The starting design is a 67-residue minibinder against a YdhG-like domain-containing protein from Mycoplasmatota. All structures and binding outcomes described here come from computational prediction, not measurement.

Target sequence: MEITSTHIDNYLSTLEPNRLEDILVLTNLLSKVTGRSPKLWGSSIIGYGNLFYKYSTNTSGHMPIIGLSSRKQAITLYLSYDVNQFDILSSLGKYTTGKGCLYIKKLDDVHLDILEKLLYQVYDHVLNLDFVKLVD

Starting design: QRRRERIPAFPLLFALPDIVREARREGRVTLDNVEEFIDELLEEYGGPDLDPEVREQMVEEARKVLQ

The predicted pose of the binder on its target:
């Protein structure tokens, strides 16, 4: 997946007001955590940072350190390999998880101070994965 | 030499555009079979713990490549 030339404002303009408000809070929070500016990856992923990944076979490419997307069903955070390994998750509030993803219906469902702490832990964890290399 | 590795779907999502472009050049994927193609990829790399949101997003991104 490639960082697109499309400005992130075009993506943001497609969001309903309540969702846009939540996404803007999260874009600011992710910039604070990562020290990076957001970039649009593919059509709908707001990504922070740039990692080169290589699996043991023919699969390689680039991915963000942390990603954010406004999906129809939920706000999606692309966090890591296995988000359930982070003990602080039990204190976050109301959410669901997938493999490497955190799903939040609305930002008011979670404690932002806990989310910030989680995001710092994710940031550090992702940079230490064996199959990635920082390239930004 | 291909190996089946159990990896999270998250890195596969970001590799997907290149995989689809190569498969398109080889005639293995079209708009007509893209969902089946994605399901085969996920079976090979993701195993039975498929994340439905990631699958849906992979199908969307693959369709954009194929259009």
């Amino acid at each position: 997946m490639e960082i697109t030339s499309t400005h992130i404002d075009n993506y943001l303009s497609t969001l309903e007001p309540n969702r846009l408000e939540d996404i803007l809070v999260l874009t600011n929070l992710l910039s604070k955590v990562t020290g990076r500016s957001p970039k649009l990856w593919g059509s709908s992923i707001i990504g922070y940072g740039n990692l080169f990944y290589k699996y043991s076979t023919n699969t390689s490419g680039h991915m963000p350190i942390i990603g954010l997307s406004s999906r129809k069903q939920a706000i999606t955070l692309y966090l890591s390999y296995d988000v359930n390994q982070f003990d602080i998750l039990s204190s976050l509030g109301k959410y669901t998880t997938g493999k490497g993803c955190l799903y939040i219906k609305k930002l008011d469902d979670v404690h932002l101070d806990i989310l910030e702490k989680l995001l710092y832990q994710v940031y550090d964890h992702v940079l230490n994965l064996d199959f990635v290399k920082l390239v930004d | 030499q291909r190996r089946r590795e159990r990896i999270p779907a998250f890195p596969l999502l970001f590799a997907l555009p290149d995989i689809v472009r190569e498969a398109r050049r080889e005639g293995r994927v079209t708009l007509d079979n893209v969902e089946e193609f994605i399901d085969e990829l996920l079976e090979e790399y993701g195993g039975p713990d498929l994340d439905p949101e990631v699958r849906e997003q992979m199908v969307e991104e693959a369709r954009k490549v194929l259009q």

The binder sits on the target mainly through helices 1 and 3. On helix 1, F10, L13 and F14 cover a hydrophobic patch that includes target M1, W41, I45, M63 and Y78. Helix 3 is more polar: Q57 hydrogen-bonds to target S44 and Y78, and E60 forms a salt bridge with target R71. The binder's N-terminal loop runs along target Y55 and S56, while D51, in the loop before helix 3, reaches target G98 and Y103.

## Round 1: F14N

Swapped into the starting design, F14N impairs predicted binding. F14, on helix 1, nestles among target M1, W41, I45, M63 and P64 and shares a backbone hydrogen bond with M1. With asparagine, the binder cannot be placed reliably, probably because a small polar amide is a poor filler for this hydrophobic pocket. F14 stays.

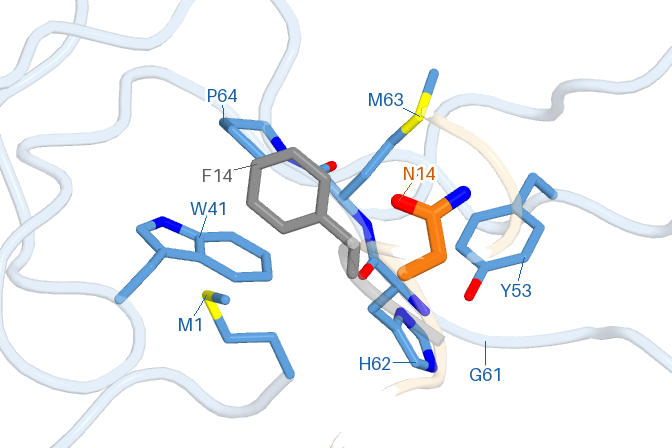
F14N laid onto the earlier pose near target M1, W41, M63 and P64, with the old side chain gray, the new one orange and target residues blue. In every panel, a dashed line is a polar contact in that particular model; only those that persist from model to model count as bonds in the text.

## Round 2: G47Q

Against the starting design, the G47Q variant wins on predicted affinity. Neither glycine nor glutamine keeps a steady contact with the target from this loop position, so there is no direct explanation. New packing appears elsewhere, with binder P8 on target F131, F10 on target G100 and Y45 on target Y55, which may reflect a change in how the loop settles. G47Q is carried forward.

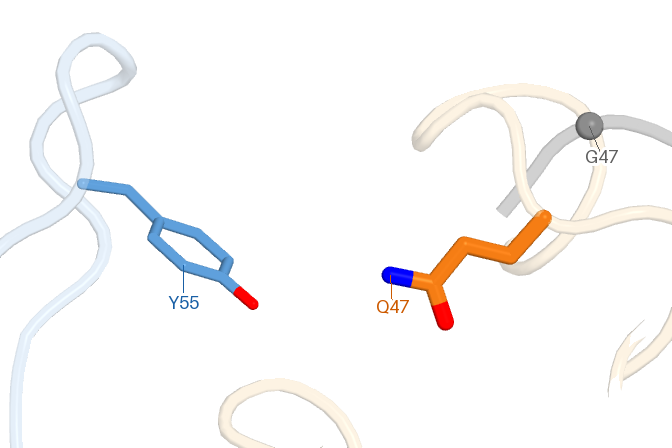
G47Q, shown with target Y55.

## Round 3: P11W+D51V

With P11W+D51V present, the binder's hold is expected to loosen sharply. Beforehand, P11 on helix 1 lies against target Y53 and Y55, and loop residue D51 hydrogen-bonds to target Y103 and the K99 backbone. Afterward, no dependable binding mode emerges. Tryptophan may be too bulky, and valine's side chain cannot form those bonds, but this round cannot separate the effects. Neither swap is kept.

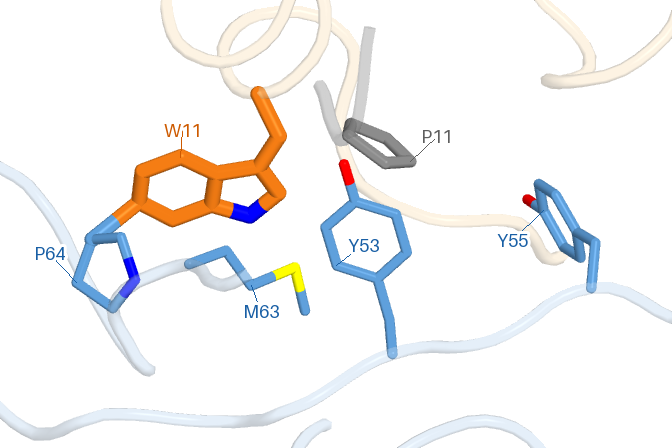
P11W beside target Y53, Y55, M63 and P64.

## Round 4: E53I

Swapped into the best design so far, E53I boosts predicted binding. The glutamate on helix 3 touches only target Y103, whereas isoleucine also meets target R71 and Q73. A branched hydrocarbon plausibly suits the tyrosine ring and the nonpolar stems of those side chains. Binder Q57 and E60 gain hydrogen bonds to target S69 and S44, respectively, although binder Y45 loses its contacts with target Y55 and T59. E53I is kept.

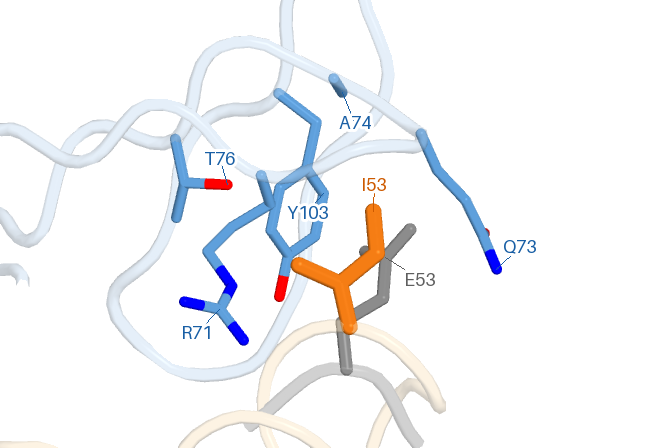
E53I among target R71, Q73 and Y103.

## Round 5: P8N+F10V

Against the best design so far, P8N+F10V wins on predicted affinity by a wide margin. In the N-terminal loop, P8 rests on target Y55 and F131, while N8 hydrogen-bonds to Y55 through both backbone and side chain. On helix 1, F10 by now touches only target S80, and the smaller V10 adds target Y78 and G100.

New polar bonds, a closer fit of the helix, or both could account for the gain. Neither swap is tried alone, and both go forward.

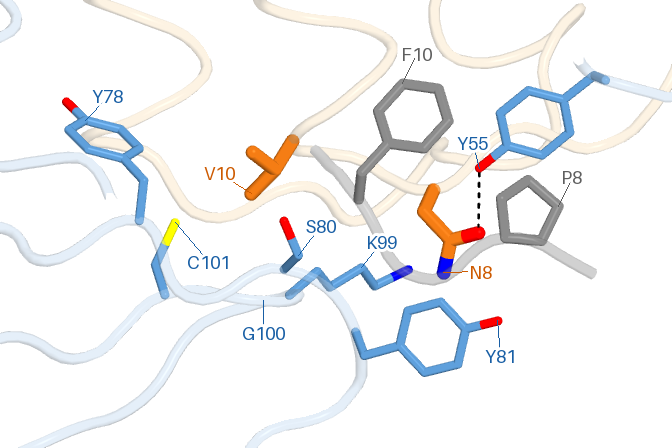
P8N+F10V with target Y55, Y78, S80 and G100.

## Round 6: F14S

With F14S in place, the modelled hold on the target loosens greatly. F14 fills the pocket around target W41, I45 and M63, and the serine variant has no trustworthy pose. As with asparagine, the likely cause is the loss of a large buried hydrophobic surface. The swap is dropped.

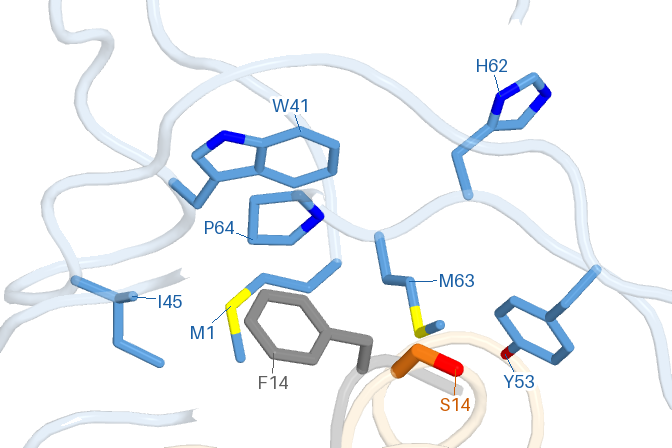
F14S laid onto the earlier pose, with target M1, W41, I45, M63 and P64.

## Round 7: P11M

Introducing P11M impairs predicted binding. Proline sits against target Y53, Y55 and M63. Methionine trades Y55 for target F131 and adds a backbone hydrogen bond to Y53, while binder E5 lets go of target Y55 and S56. The longer side chain may displace the N-terminal loop, costing more than it adds. The best design so far is unchanged.

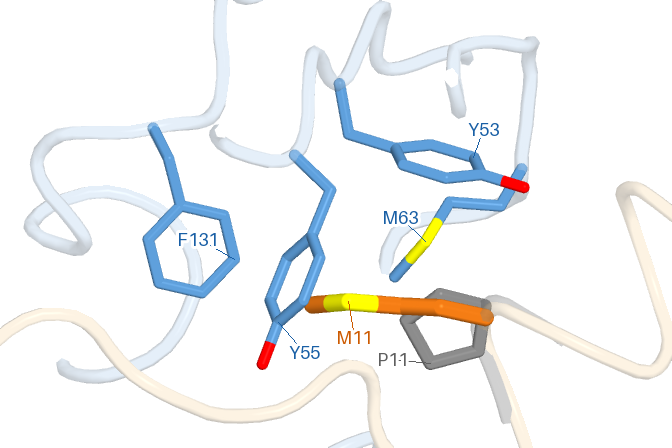
P11M near target Y53, Y55, M63 and F131.

## Round 8: I53M

Against the best design so far, the I53M variant loses heavily on computed affinity. Methionine retains isoleucine's partners, target R71, Q73 and Y103, and even adds target A74 and a backbone hydrogen bond to R71, so local contacts do not explain the result. Its flexibility may carry a cost, and the distant binder residues E5, I7 and N8 give up contacts around target Y55 and T59. I53 stays.

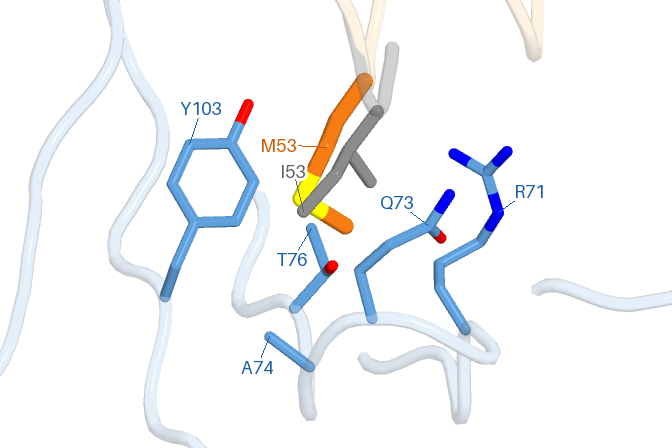
I53M with target R71, Q73, A74 and Y103.

## Round 9: Q57N

Once Q57N is present, the binder's hold is predicted to loosen substantially. From helix 3, Q57 hydrogen-bonds to target S44 and Y78 and lies against target I45 and R71. Asparagine keeps only the R71 contact, and binder E5 also parts from target S56. The amide is the same, but one methylene shorter it apparently cannot reach its partners. Q57 is retained.

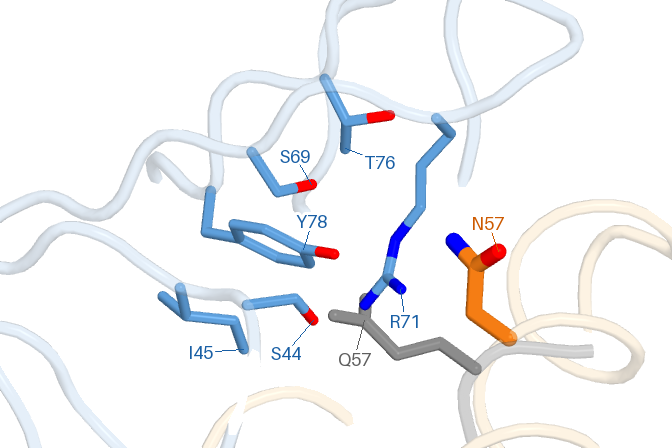
Q57N among target S44, I45, R71 and Y78.

## Round 10: L13M+E56T

Swapped into the best design so far, L13M+E56T severely impairs predicted binding. On helix 1, L13 touches target M1 and Y78, but methionine keeps only M1. On helix 3, E56 hydrogen-bonds to target Q73, while threonine finds no lasting partner. The binder also shifts, and its E5 loses target Y55 and S56. Weaker anchoring on either helix could be responsible, and both swaps are set aside.

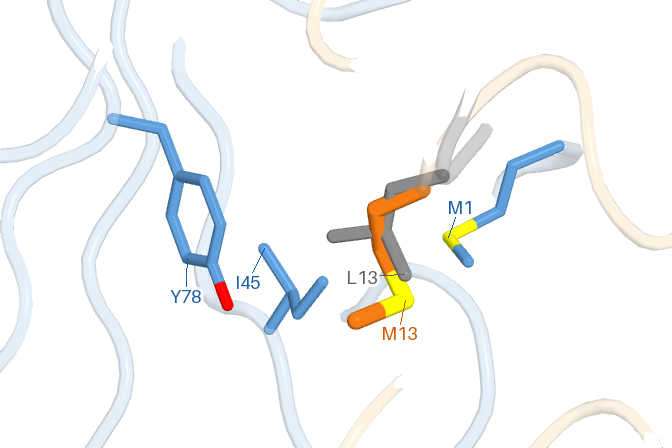
L13M beside target M1, I45 and Y78.

## Round 11: D51P

The D51P variant falls far behind the best design so far on predicted affinity. D51 fastens its loop to target G98, the K99 backbone and Y103, and with proline the binder's placement becomes uncertain. Proline removes the hydrogen-bonding carboxylate and restricts the backbone. The valine in round 3 also lacks that group, which is consistent with its bonds mattering. D51 stays.

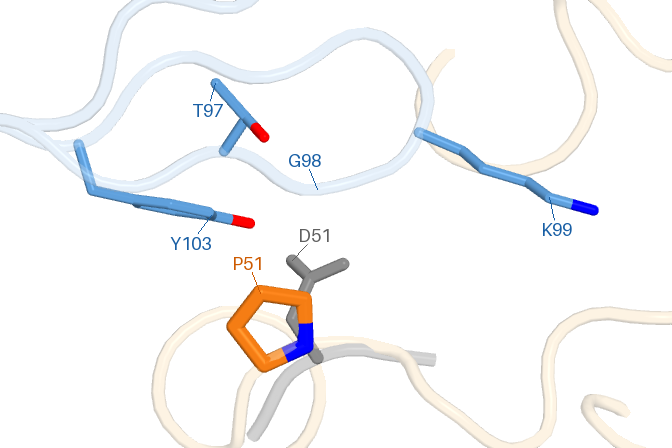
D51P near target T97, G98, K99 and Y103.

## Round 12: E56V+E60Q

With E56V+E60Q on helix 3, the hold is expected to loosen considerably. Binder E56 gives up its hydrogen bond to target Q73, and valine only grazes target R71. The salt bridge from binder E60 to R71 becomes a neutral hydrogen bond. Removing two negative charges near an arginine probably weakens the attraction, though each swap's share is unknown. The pair is dropped.

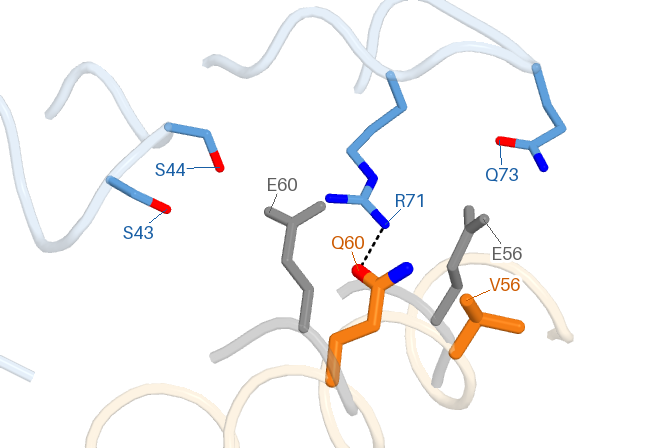
E56V+E60Q with target S43, S44, R71 and Q73.

## Round 13: P11T+L13F

Added to the best design so far, P11T+L13F boosts predicted binding. Both positions lie on helix 1. T11 keeps proline's contacts with target Y53 and M63 and exchanges target Y55 for F131. F13 keeps leucine's contacts with target M1 and Y78 and extends to target I45. Binder F14 also gains Y78, although binder V10 loses it.

The extra ring may fill the hydrophobic patch more completely, but this round does not isolate it. Both swaps are carried forward.

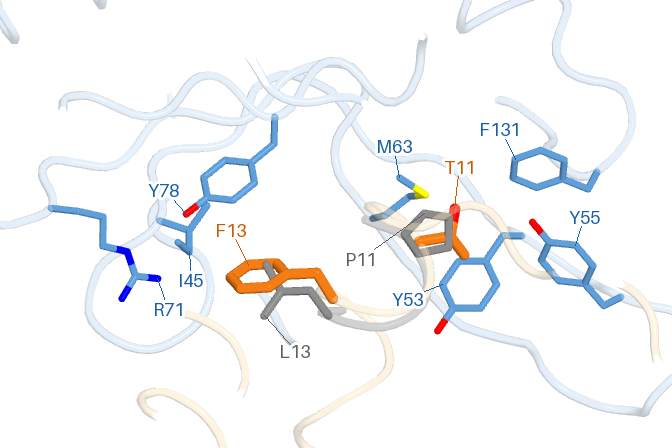
P11T+L13F with target I45, Y53, M63, Y78 and F131.

## Round 14: F14V

Against the best design so far, the F14V variant loses a great deal of predicted affinity. F14 now spans target M1, W41, I45, M63, P64 and Y78, and valine leaves the binder without a reliable docking position. Valine is nonpolar, so together with the asparagine and serine results, this suggests that the pocket needs the ring's size and shape as well as its hydrophobicity. F14 stays.

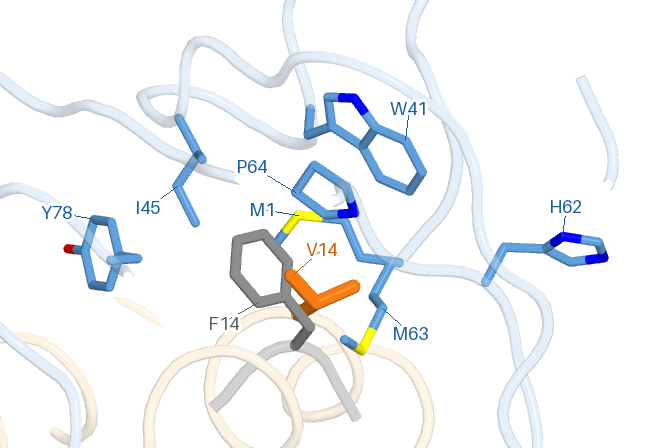
F14V among target M1, W41, I45, M63, P64 and Y78.

## Round 15: Q57D

With Q57D present, the computed hold loosens. In this design Q57 hydrogen-bonds to target T76 and Y78. Aspartate loses those bonds and forms a salt bridge with target R71, while binder E60 and E61 lose theirs. Like asparagine, it seems too short, and its charge may merely compete for an arginine that is already paired. The swap is not kept.

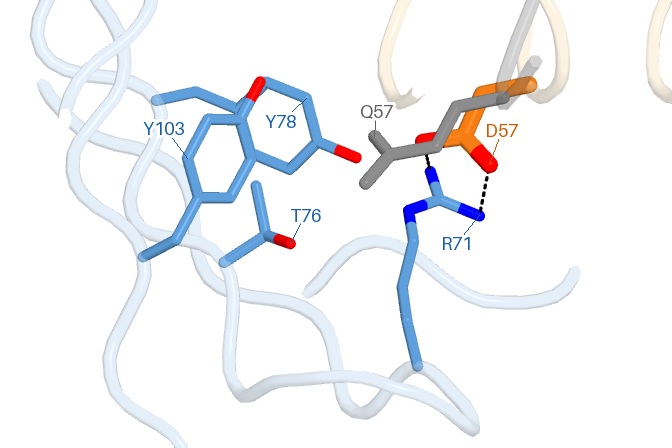
Q57D beside target R71, T76, Y78 and Y103.

## Round 16: T11A

Swapped into the best design so far, T11A leaves predicted binding about the same. Alanine still touches target Y53 and M63 but loses target F131, and binder V10 picks up M63. Threonine's hydroxyl and its F131 contact therefore appear to add little. With no clear gain, T11 remains.

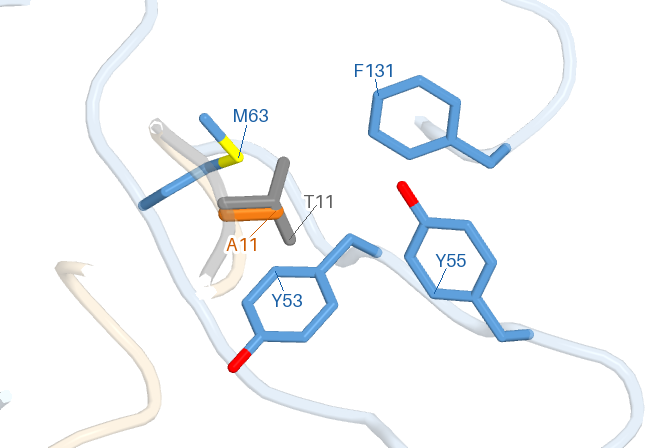
T11A near target Y53, Y55, M63 and F131.

## The best design and what the target wants

The best design overall comes from round 13 and carries P8N+F10V+P11T+L13F+G47Q+E53I. It is predicted to bind far better than the start, and its interface is modelled with confidence.

Final sequence: QRRRERINAVTLFFALPDIVREARREGRVTLDNVEEFIDELLEEYGQPDLDPIVREQMVEEARKVLQ

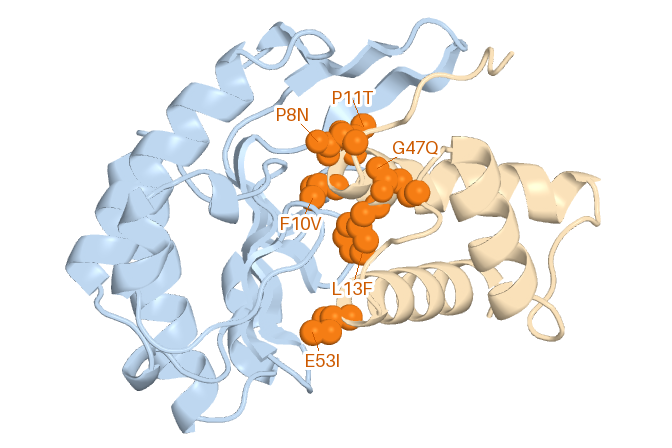
The whole final complex, with the target pale blue, the binder pale orange and side chains that differ from the start as orange spheres.

On helix 1, the predictions favor a large aromatic anchor at binder position 14, in the pocket lined by target M1, W41, I45, M63 and P64. Every smaller replacement tried, polar or not, fares worse. Phenylalanine at 13, valine at 10 and a hydrogen-bonding asparagine at loop position 8 belong to the favored set, though each enters as half of a pair. Position 11 appears to suit a compact residue against target Y53 and M63: threonine and alanine do about equally well, while long or bulky side chains look best avoided. Away from the interface, glutamine is favored over glycine at 47.

Around helix 3, the predictions favor aspartate at binder position 51 for bonds to target K99 and Y103, and isoleucine over glutamate or methionine at 53. Position 57 appears to need glutamine's reach to target Y78, which asparagine and aspartate lack. Glutamates at 56 and 60 are worth preserving on the evidence of paired swaps, so avoid stripping negative charge from the face that meets target R71.